The binder covered a patch of a bacterial CoA-binding domain-containing protein where helices, loops and a little strand meet, with nonpolar side chains lying among polar and charged ones.

Target sequence: MTKQKKRESRMKHWQNPNDAELSELLRSAKTIAVVGCSPKPERTSHQITAFLLGRGYHVIPVHPKADMILGQKAYPSLTDIPESVDIVNVFLRPELTPPIAKTSVAIGAGALWLQQGIINEEAWHIATVGGQTCIMDLCIAVMQRTLLH

Starting nanobody (VHH) sequence: QVQLVESGGGLVQAGGSLRLSCAASGRTRYMLYMGWYRQAPGKQRELVAAINFFDITRYGDFVKGRFTISRGNAKNTVYLQMNSLSVEDTAVYYCAADESFDTSFDAFLRGRAGYWGQGTQVTVSS

The two are predicted to dock like this:
Amino acid sequence: MTKQKKRESRMKHWQNPNDAELSELLRSAKTIAVVGCSPKPERTSHQITAFLLGRGYHVIPVHPKADMILGQKAYPSLTDIPESVDIVNVFLRPELTPPIAKTSVAIGAGALWLQQGIINEEAWHIATVGGQTCIMDLCIAVMQRTLLH
Amino acid sequence: QVQLVESGGGLVQAGGSLRLSCAASGRTRYMLYMGWYRQAPGKQRELVAAINFFDITRYGDFVKGRFTISRGNAKNTVYLQMNSLSVEDTAVYYCAADESFDTSFDAFLRGRAGYWGQGTQVTVSS
Repeated sequence: MTKQKKRESRMKHWQNPNDAELSELLRSAKTIAVVGCSPKPERTSHQITAFLLGRGYHVIPVHPKADMILGQKAYPSLTDIPESVDIVNVFLRPELTPPIAKTSVAIGAGALWLQQGIINEEAWHIATVGGQTCIMDLCIAVMQRTLLH
Repeated sequence: QVQLVESGGGLVQAGGSLRLSCAASGRTRYMLYMGWYRQAPGKQRELVAAINFFDITRYGDFVKGRFTISRGNAKNTVYLQMNSLSVEDTAVYYCAADESFDTSFDAFLRGRAGYWGQGTQVTVSS
């Protein structure tokens, strides 16, 4: 495909930031909200939250019922978070992500990051139109570990 | 599509060592869980070793410190170093991997994986 056709294809499909852009995002971010953070230690969302805490991020779990996860106060929604959020990291089924994208834009978060295996073009469109960096189908912990040593 | 390719199997004398390798080919996401299972004739497939994203490892009870799983430098590559082999270790060894966020390490340890290799034969002679 020519460079022109790649641009046109990208306007119809999402495209993630490149490694340099991802590295800058992860290096500059301080506060990460984890939507769908499980209180169960064996779940991937819990383990990734623990990893991010260990890397020095301020991590805010979002869970409909839990009050505390990994020693961090959890909130039932993004709108309940009383502070700025740099990255909204989402561990929800793809069909549940468009409302999260809408709320992420509304709270002024710097980026929306749908975890590896989560792709939703509507969510991507909402974030992009709202001026928000959007990542889909990448593991934030893998990228943090491999891009920032 | 994604394929897991094992290598390093073969014939070895009891007390000997082998190193198995597995790599994922094709356009692949990062494999959050990777591991090795084995199956001897007439037996159920059983966990040998597994490693998660954090390099936390788990082993089948029969391993008793003789085997070590590790990730390679290349993406989606895993090794199994097998030392002090005995005839009871004779089996087909399968690489397994899973890229899904909506599962768990515990599910992987129970044999739920998104991808399986074709297997490599390990035969330990007395």

All structures and binding effects here came from computation, not experiment. Numbering runs sequentially along each chain rather than by an antibody scheme. Each step made one change to the current lead, initially the starting nanobody, and only changes that ranked better were kept.

Step 1 was D55L in CDR2, where the binder's Asp55 formed a salt bridge with target Arg145. The predicted effect on binding was neutral, so Asp55 stayed. Leu55 found no lasting partner on the target. The salt bridge probably contributed little, as is common when water competes for both charges.

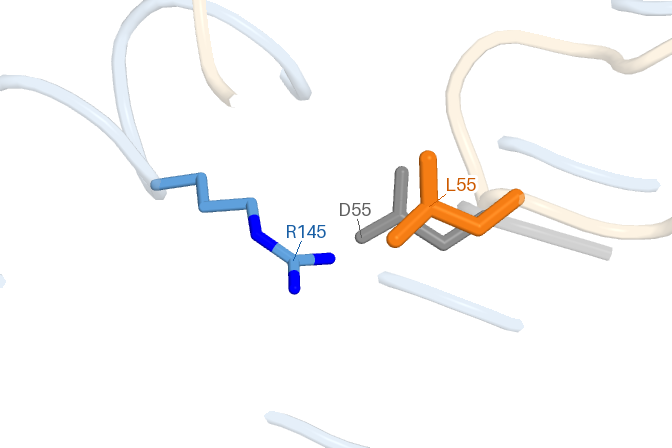
D55L beside target Arg145, with the old side chain gray, the new one orange and the target residue blue. Each close-up shows one of several predicted models, with close polar atoms joined by dashes; the text counts only contacts that most of the models share.

Step 2, S104T, replaced a CDR3 serine that only grazed target Glu42 and Arg43. The binder with S104T was predicted to outbind the current lead and took its place. Thr104 rested against Glu42, suggesting that its extra methyl group closed a small gap while the hydroxyl was retained.

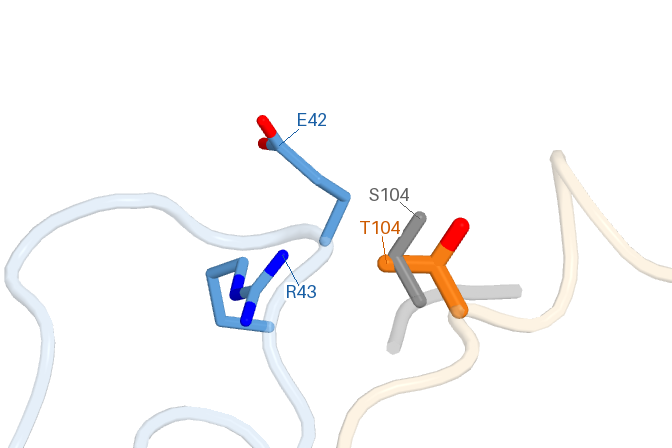
S104T with target Glu42 and Arg43.

Step 3 was Y30V in CDR1. Tyr30 lay against target Val142 and had a backbone hydrogen bond with target Gln116. Against this target, the change was computed to be unfavorable and was dropped. Val30 kept both contacts, but binder Phe101 stopped packing against target Thr44. The larger tyrosine may have helped seat the neighboring loops.

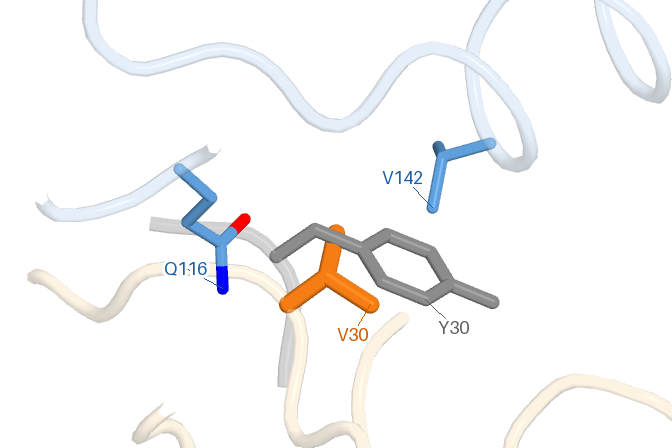
Y30V with target Gln116 and Val142.

Step 4, T104H, replaced the threonine resting on target Glu42. The predicted effect on binding was strongly detrimental, and Thr104 stayed. The complex could not be modelled reliably, so no contacts explained the result. An imidazole ring may have been too bulky here.

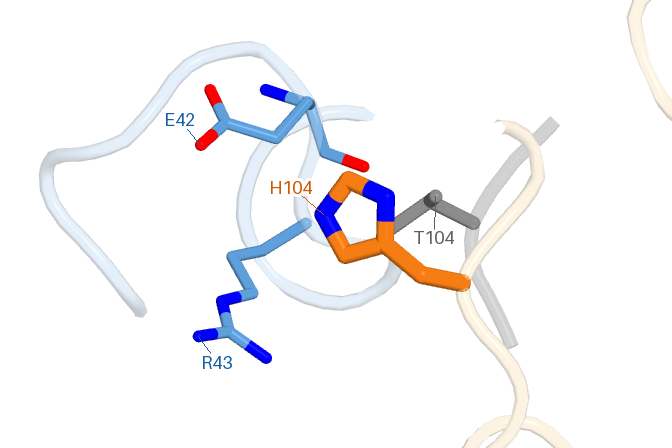
T104H with target Glu42 and Arg43.

Step 5 was R29T in CDR1. Arg29 lay along target Gln116 and Asp137 and formed a salt bridge with the latter. The binder with R29T was predicted to fall far short of the current lead and was set aside. Its placement on the target was uncertain, but a short, neutral threonine could presumably supply neither arginine's reach nor its charge.

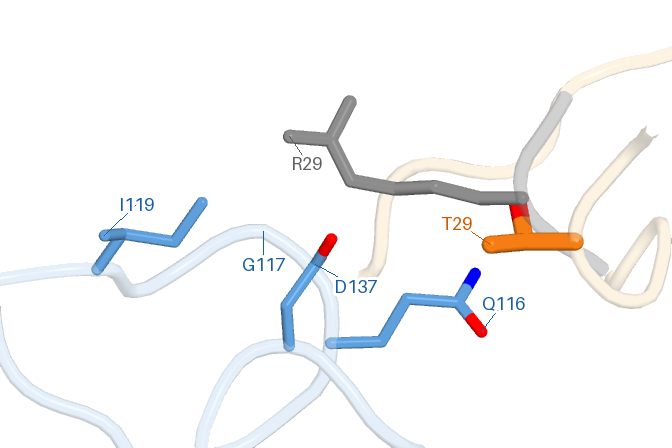
R29T with target Gln116, Gly117, Ile119 and Asp137.

Step 6 was F101M in CDR3. Phe101 touched target Thr44, Phe91, Gln115 and Ile118, with a backbone hydrogen bond to Thr44. The prediction for F101M was favorable, and it joined S104T in the current lead. Met101 kept the Thr44 interactions and traded the other partners for target Ile48, Gln116 and Cys139. Its flexible, nonpolar chain probably followed this surface better than a rigid ring.

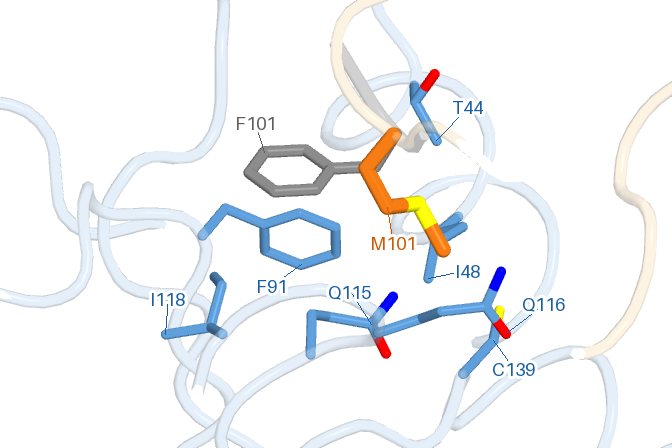
F101M among target Thr44, Ile48, Phe91, Gln115, Gln116, Ile118 and Cys139.

Step 7, E99Q, removed the charge from a CDR3 glutamate that had a backbone hydrogen bond with target Gln116. The computed effect on binding was neutral, and Glu99 stayed. Gln99 made the same bond, which apparently did not depend on the side chain's charge.

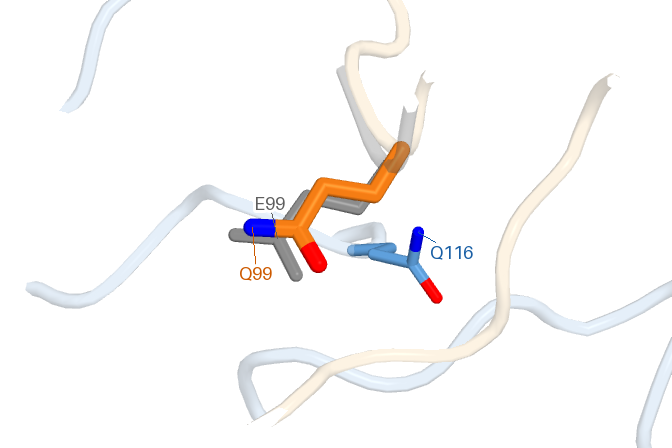
E99Q with target Gln116.

Step 8, R29Y, put an aromatic ring in place of the arginine that touched target Gln116 and paired with Asp137. The binder with R29Y was predicted to underperform the current lead by a wide margin and was dropped. No dependable structure emerged. The likely lesson was that bulk and a hydroxyl could not substitute for a positive charge.

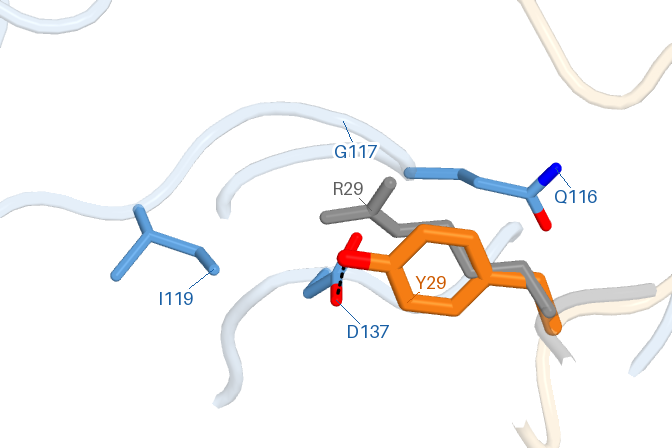
R29Y with target Gln116, Gly117, Ile119 and Asp137.

Step 9 was Y30H. In the current lead, Tyr30 hydrogen-bonded to target Arg145 in addition to its contacts with Gln116 and Val142. The change was computed to be highly unfavorable, so Tyr30 stayed. The binder's position was too uncertain to assign contacts. Histidine, smaller and more polar than tyrosine, may have been a poor partner for the nonpolar Val142.

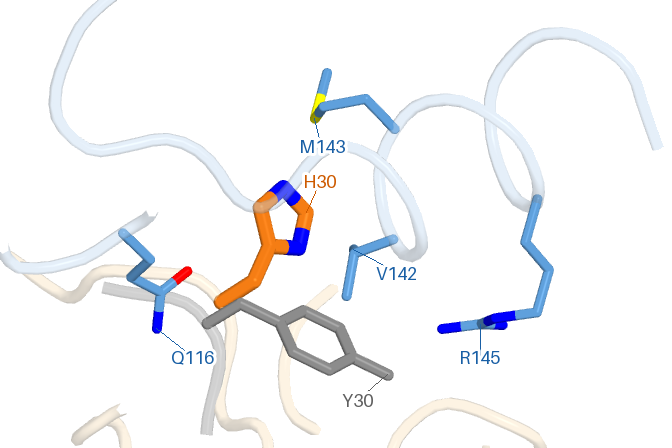
Y30H with target Gln116, Val142, Met143 and Arg145.

Step 10, R29H, exchanged the arginine lying on target Gln116 and Asp137 for histidine. The predicted effect on binding was strongly detrimental, and Arg29 stayed. His29 touched both residues, but a hydrogen bond to Asp137 replaced the salt bridge. Binder Phe53 also left target Val142, and binder Met101 lost its backbone hydrogen bond with target Thr44. A shorter, mostly neutral side chain probably anchored the binder less well.

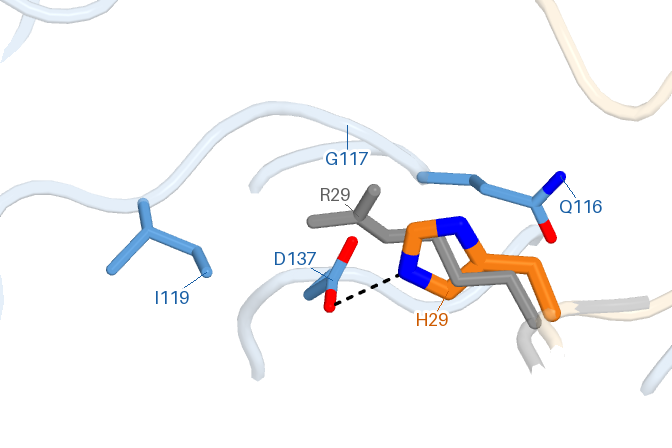
R29H with target Gln116, Gly117, Ile119 and Asp137.

Step 11 was F53P in CDR2. Phe53 then sat against target Thr44, Ile48 and Val142, with a backbone hydrogen bond to Arg145. The binder with F53P was predicted to underperform the current lead and was not kept. Pro53 only brushed Val142 and Arg145, while binder Met101 shifted from target Ile48 and Cys139 to Phe91. Proline offered less nonpolar surface and may also have distorted the loop.

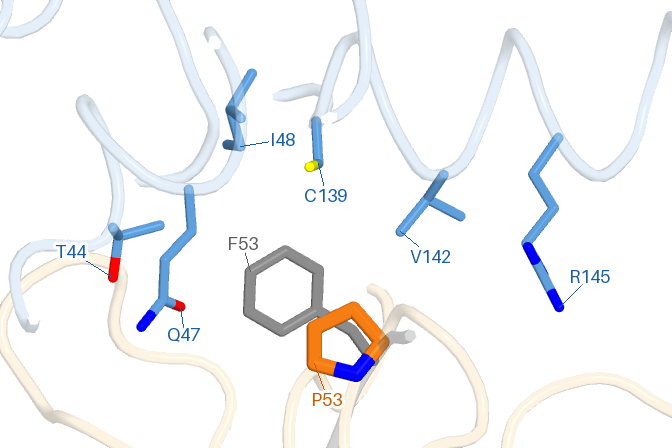
F53P among target Thr44, Gln47, Ile48, Cys139, Val142 and Arg145.

Step 12, F54L, altered the next CDR2 residue, whose ring contacted target Gln47, Ile48, Phe51 and Ala141. For binding to this target, F54L was predicted to be favorable, and it was carried forward with S104T and F101M. Leu54 kept the Phe51 contact and gained a backbone hydrogen bond with target Arg145, although binder Phe53 came away from target Val142. The smaller nonpolar side chain may have let the backbone settle into a position worth more than the lost packing.

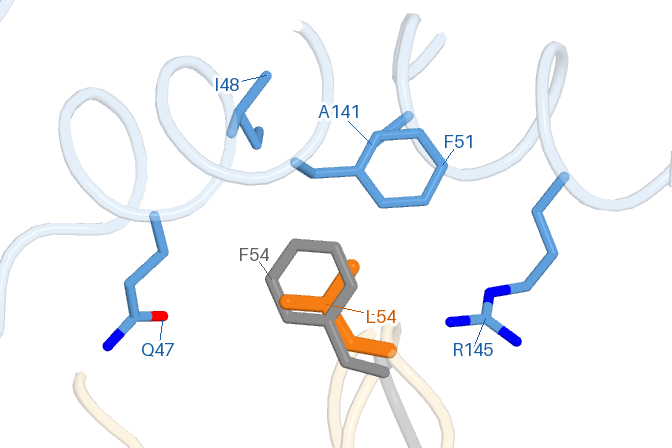
F54L among target Gln47, Ile48, Phe51, Ala141 and Arg145.

Step 13, L54E, placed a charge where leucine met target Phe51 and made its backbone bond with Arg145. The computed effect on binding was severely detrimental, and Leu54 stayed. Glu54 still touched Phe51 but lost the bond. Contacts with target Thr44 were reshuffled: binder Tyr33 and Thr103 gained hydrogen bonds to it, Met101 lost its own, and Phe53 left it for target Gln47. A carboxylate was probably costly to shield from water beside an aromatic ring.

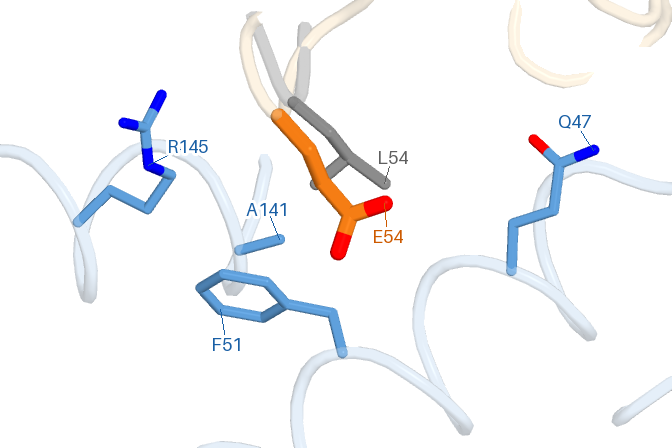
L54E with target Gln47, Phe51, Ala141 and Arg145.

Step 14, R29E, reversed the charge of the residue that lay on target Gln116 and paired with Asp137. The binder with R29E was predicted to trail far behind the current lead and was dropped. Glu29 formed a salt bridge with target Lys5 but remained near Asp137, and binder Arg71 approached the similarly charged target Arg145. Binder Leu32 gained contact with Gln116, whereas Met101 lost target Ile48 and Cys139, and Thr104 lost target Glu42. Repulsion and lost packing likely outweighed the new ion pair.

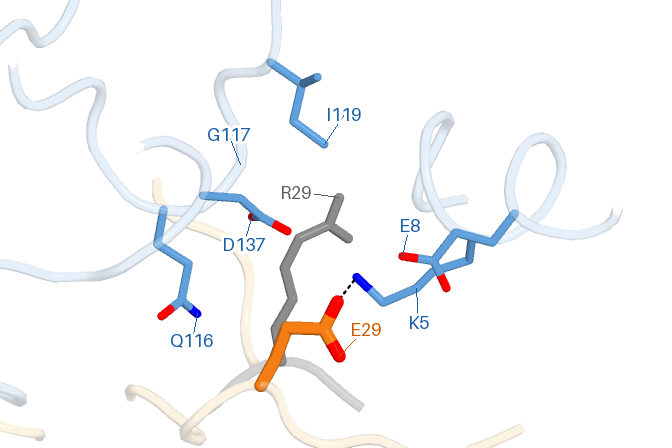
R29E with target Lys5, Glu8, Gln116, Gly117, Ile119 and Asp137.

Step 15 was T104D, at the threonine that leaned on target Glu42. The prediction was unfavorable, so Thr104 stayed. Asp104 hardly reached Glu42, and binder Met101 no longer packed against target Thr44. The two carboxylates presumably kept each other at a distance.

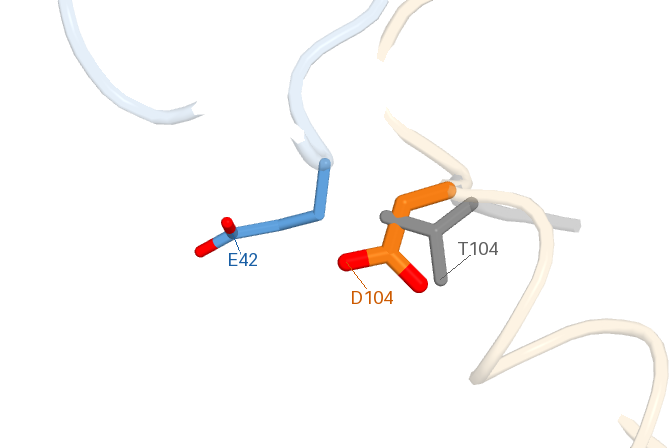
T104D with target Glu42.

Step 16, Y30G, removed the side chain of the tyrosine that covered target Val142 and had a backbone bond with Gln116. The predicted effect on binding was strongly detrimental, and the change was dropped. Gly30 kept the bond but lost Val142. Binder Met101 slid from target Ile48 and Cys139 to Phe91, and binder Arg71 came near target Arg145. Lost nonpolar contact and a more flexible loop may both have unsettled the interface.

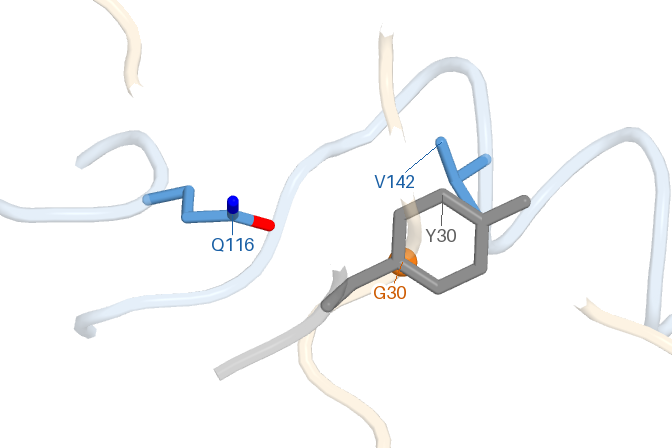
Y30G with target Gln116 and Val142.

Step 17, Y30K, put a positive charge at the same position beside target Gln116 and Val142. The binder with Y30K was predicted to underperform the current lead greatly and was not kept. Lys30 retained the backbone bond, but left Val142 to lie on Gln116 and form a salt bridge with target Asp137. Binder Arg29 gave up both of those residues, pairing with target Asp19 and touching Met143 instead. The lysine appeared to displace the arginine, so its salt bridge came at the expense of existing contacts.

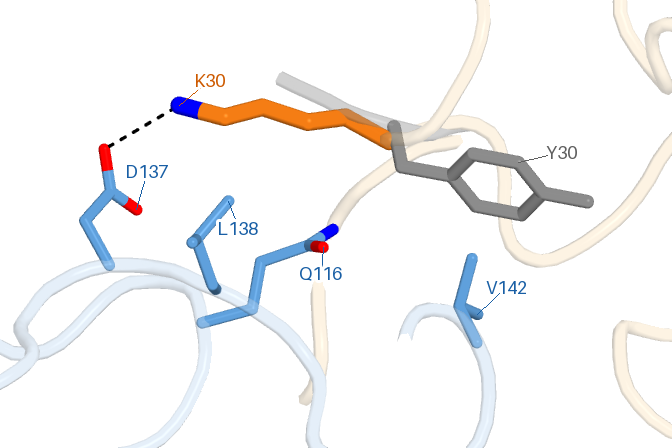
Y30K with target Gln116, Asp137, Leu138 and Val142.

Step 18 repeated R29H, now with Leu54 present and with Arg29 still on target Gln116 and Asp137. The change was computed to be unfavorable, though less so than in step 10, and Arg29 stayed. His29 again touched both residues and hydrogen-bonded to Asp137. No contacts were lost elsewhere this time, which pointed to the missing salt bridge as the likely cost.

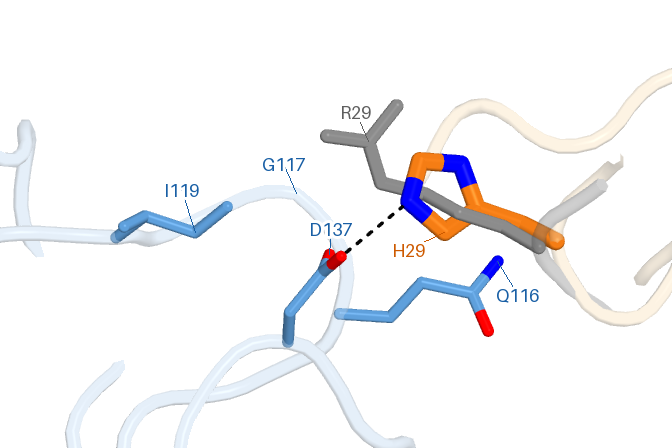
R29H beside target Gln116, Gly117, Ile119 and Asp137.

The best design of the series carried F54L, F101M and S104T. It ranked far above the starting nanobody in predicted binding, and its interface was modelled with moderate confidence.

Final sequence: QVQLVESGGGLVQAGGSLRLSCAASGRTRYMLYMGWYRQAPGKQRELVAAINFLDITRYGDFVKGRFTISRGNAKNTVYLQMNSLSVEDTAVYYCAADESMDTTFDAFLRGRAGYWGQGTQVTVSS

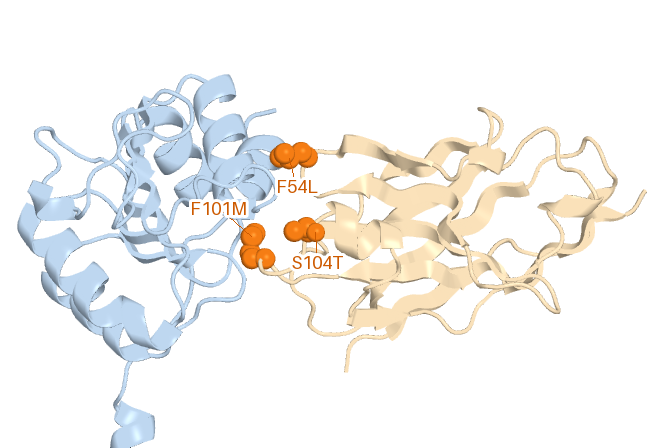
The whole final complex, with the target pale blue, the binder pale orange and the side chains that differ from the start as orange spheres.

In CDR1, the predictions favored a long, positive arginine at binder position 29, paired with target Asp137, and a tyrosine at 30 to cover target Val142. Every replacement tried at either position ranked lower. In CDR2, they favored nonpolar side chains: phenylalanine at 53 against target Thr44 and Ile48, and leucine at 54 against target Phe51, with a backbone bond to Arg145. In CDR3, they favored a flexible methionine at 101 among target Thr44, Ile48, Gln116 and Cys139, and a small, neutral threonine at 104 on target Glu42. The charges at binder positions 55 and 99 seemed dispensable, judging from one change at each.

The predictions argued against acidic residues at binder positions 29, 54 and 104, histidine at 29, 30 and 104, proline at 53, glycine at 30, and a lysine at 30 that competes with Arg29 for the target's Asp137.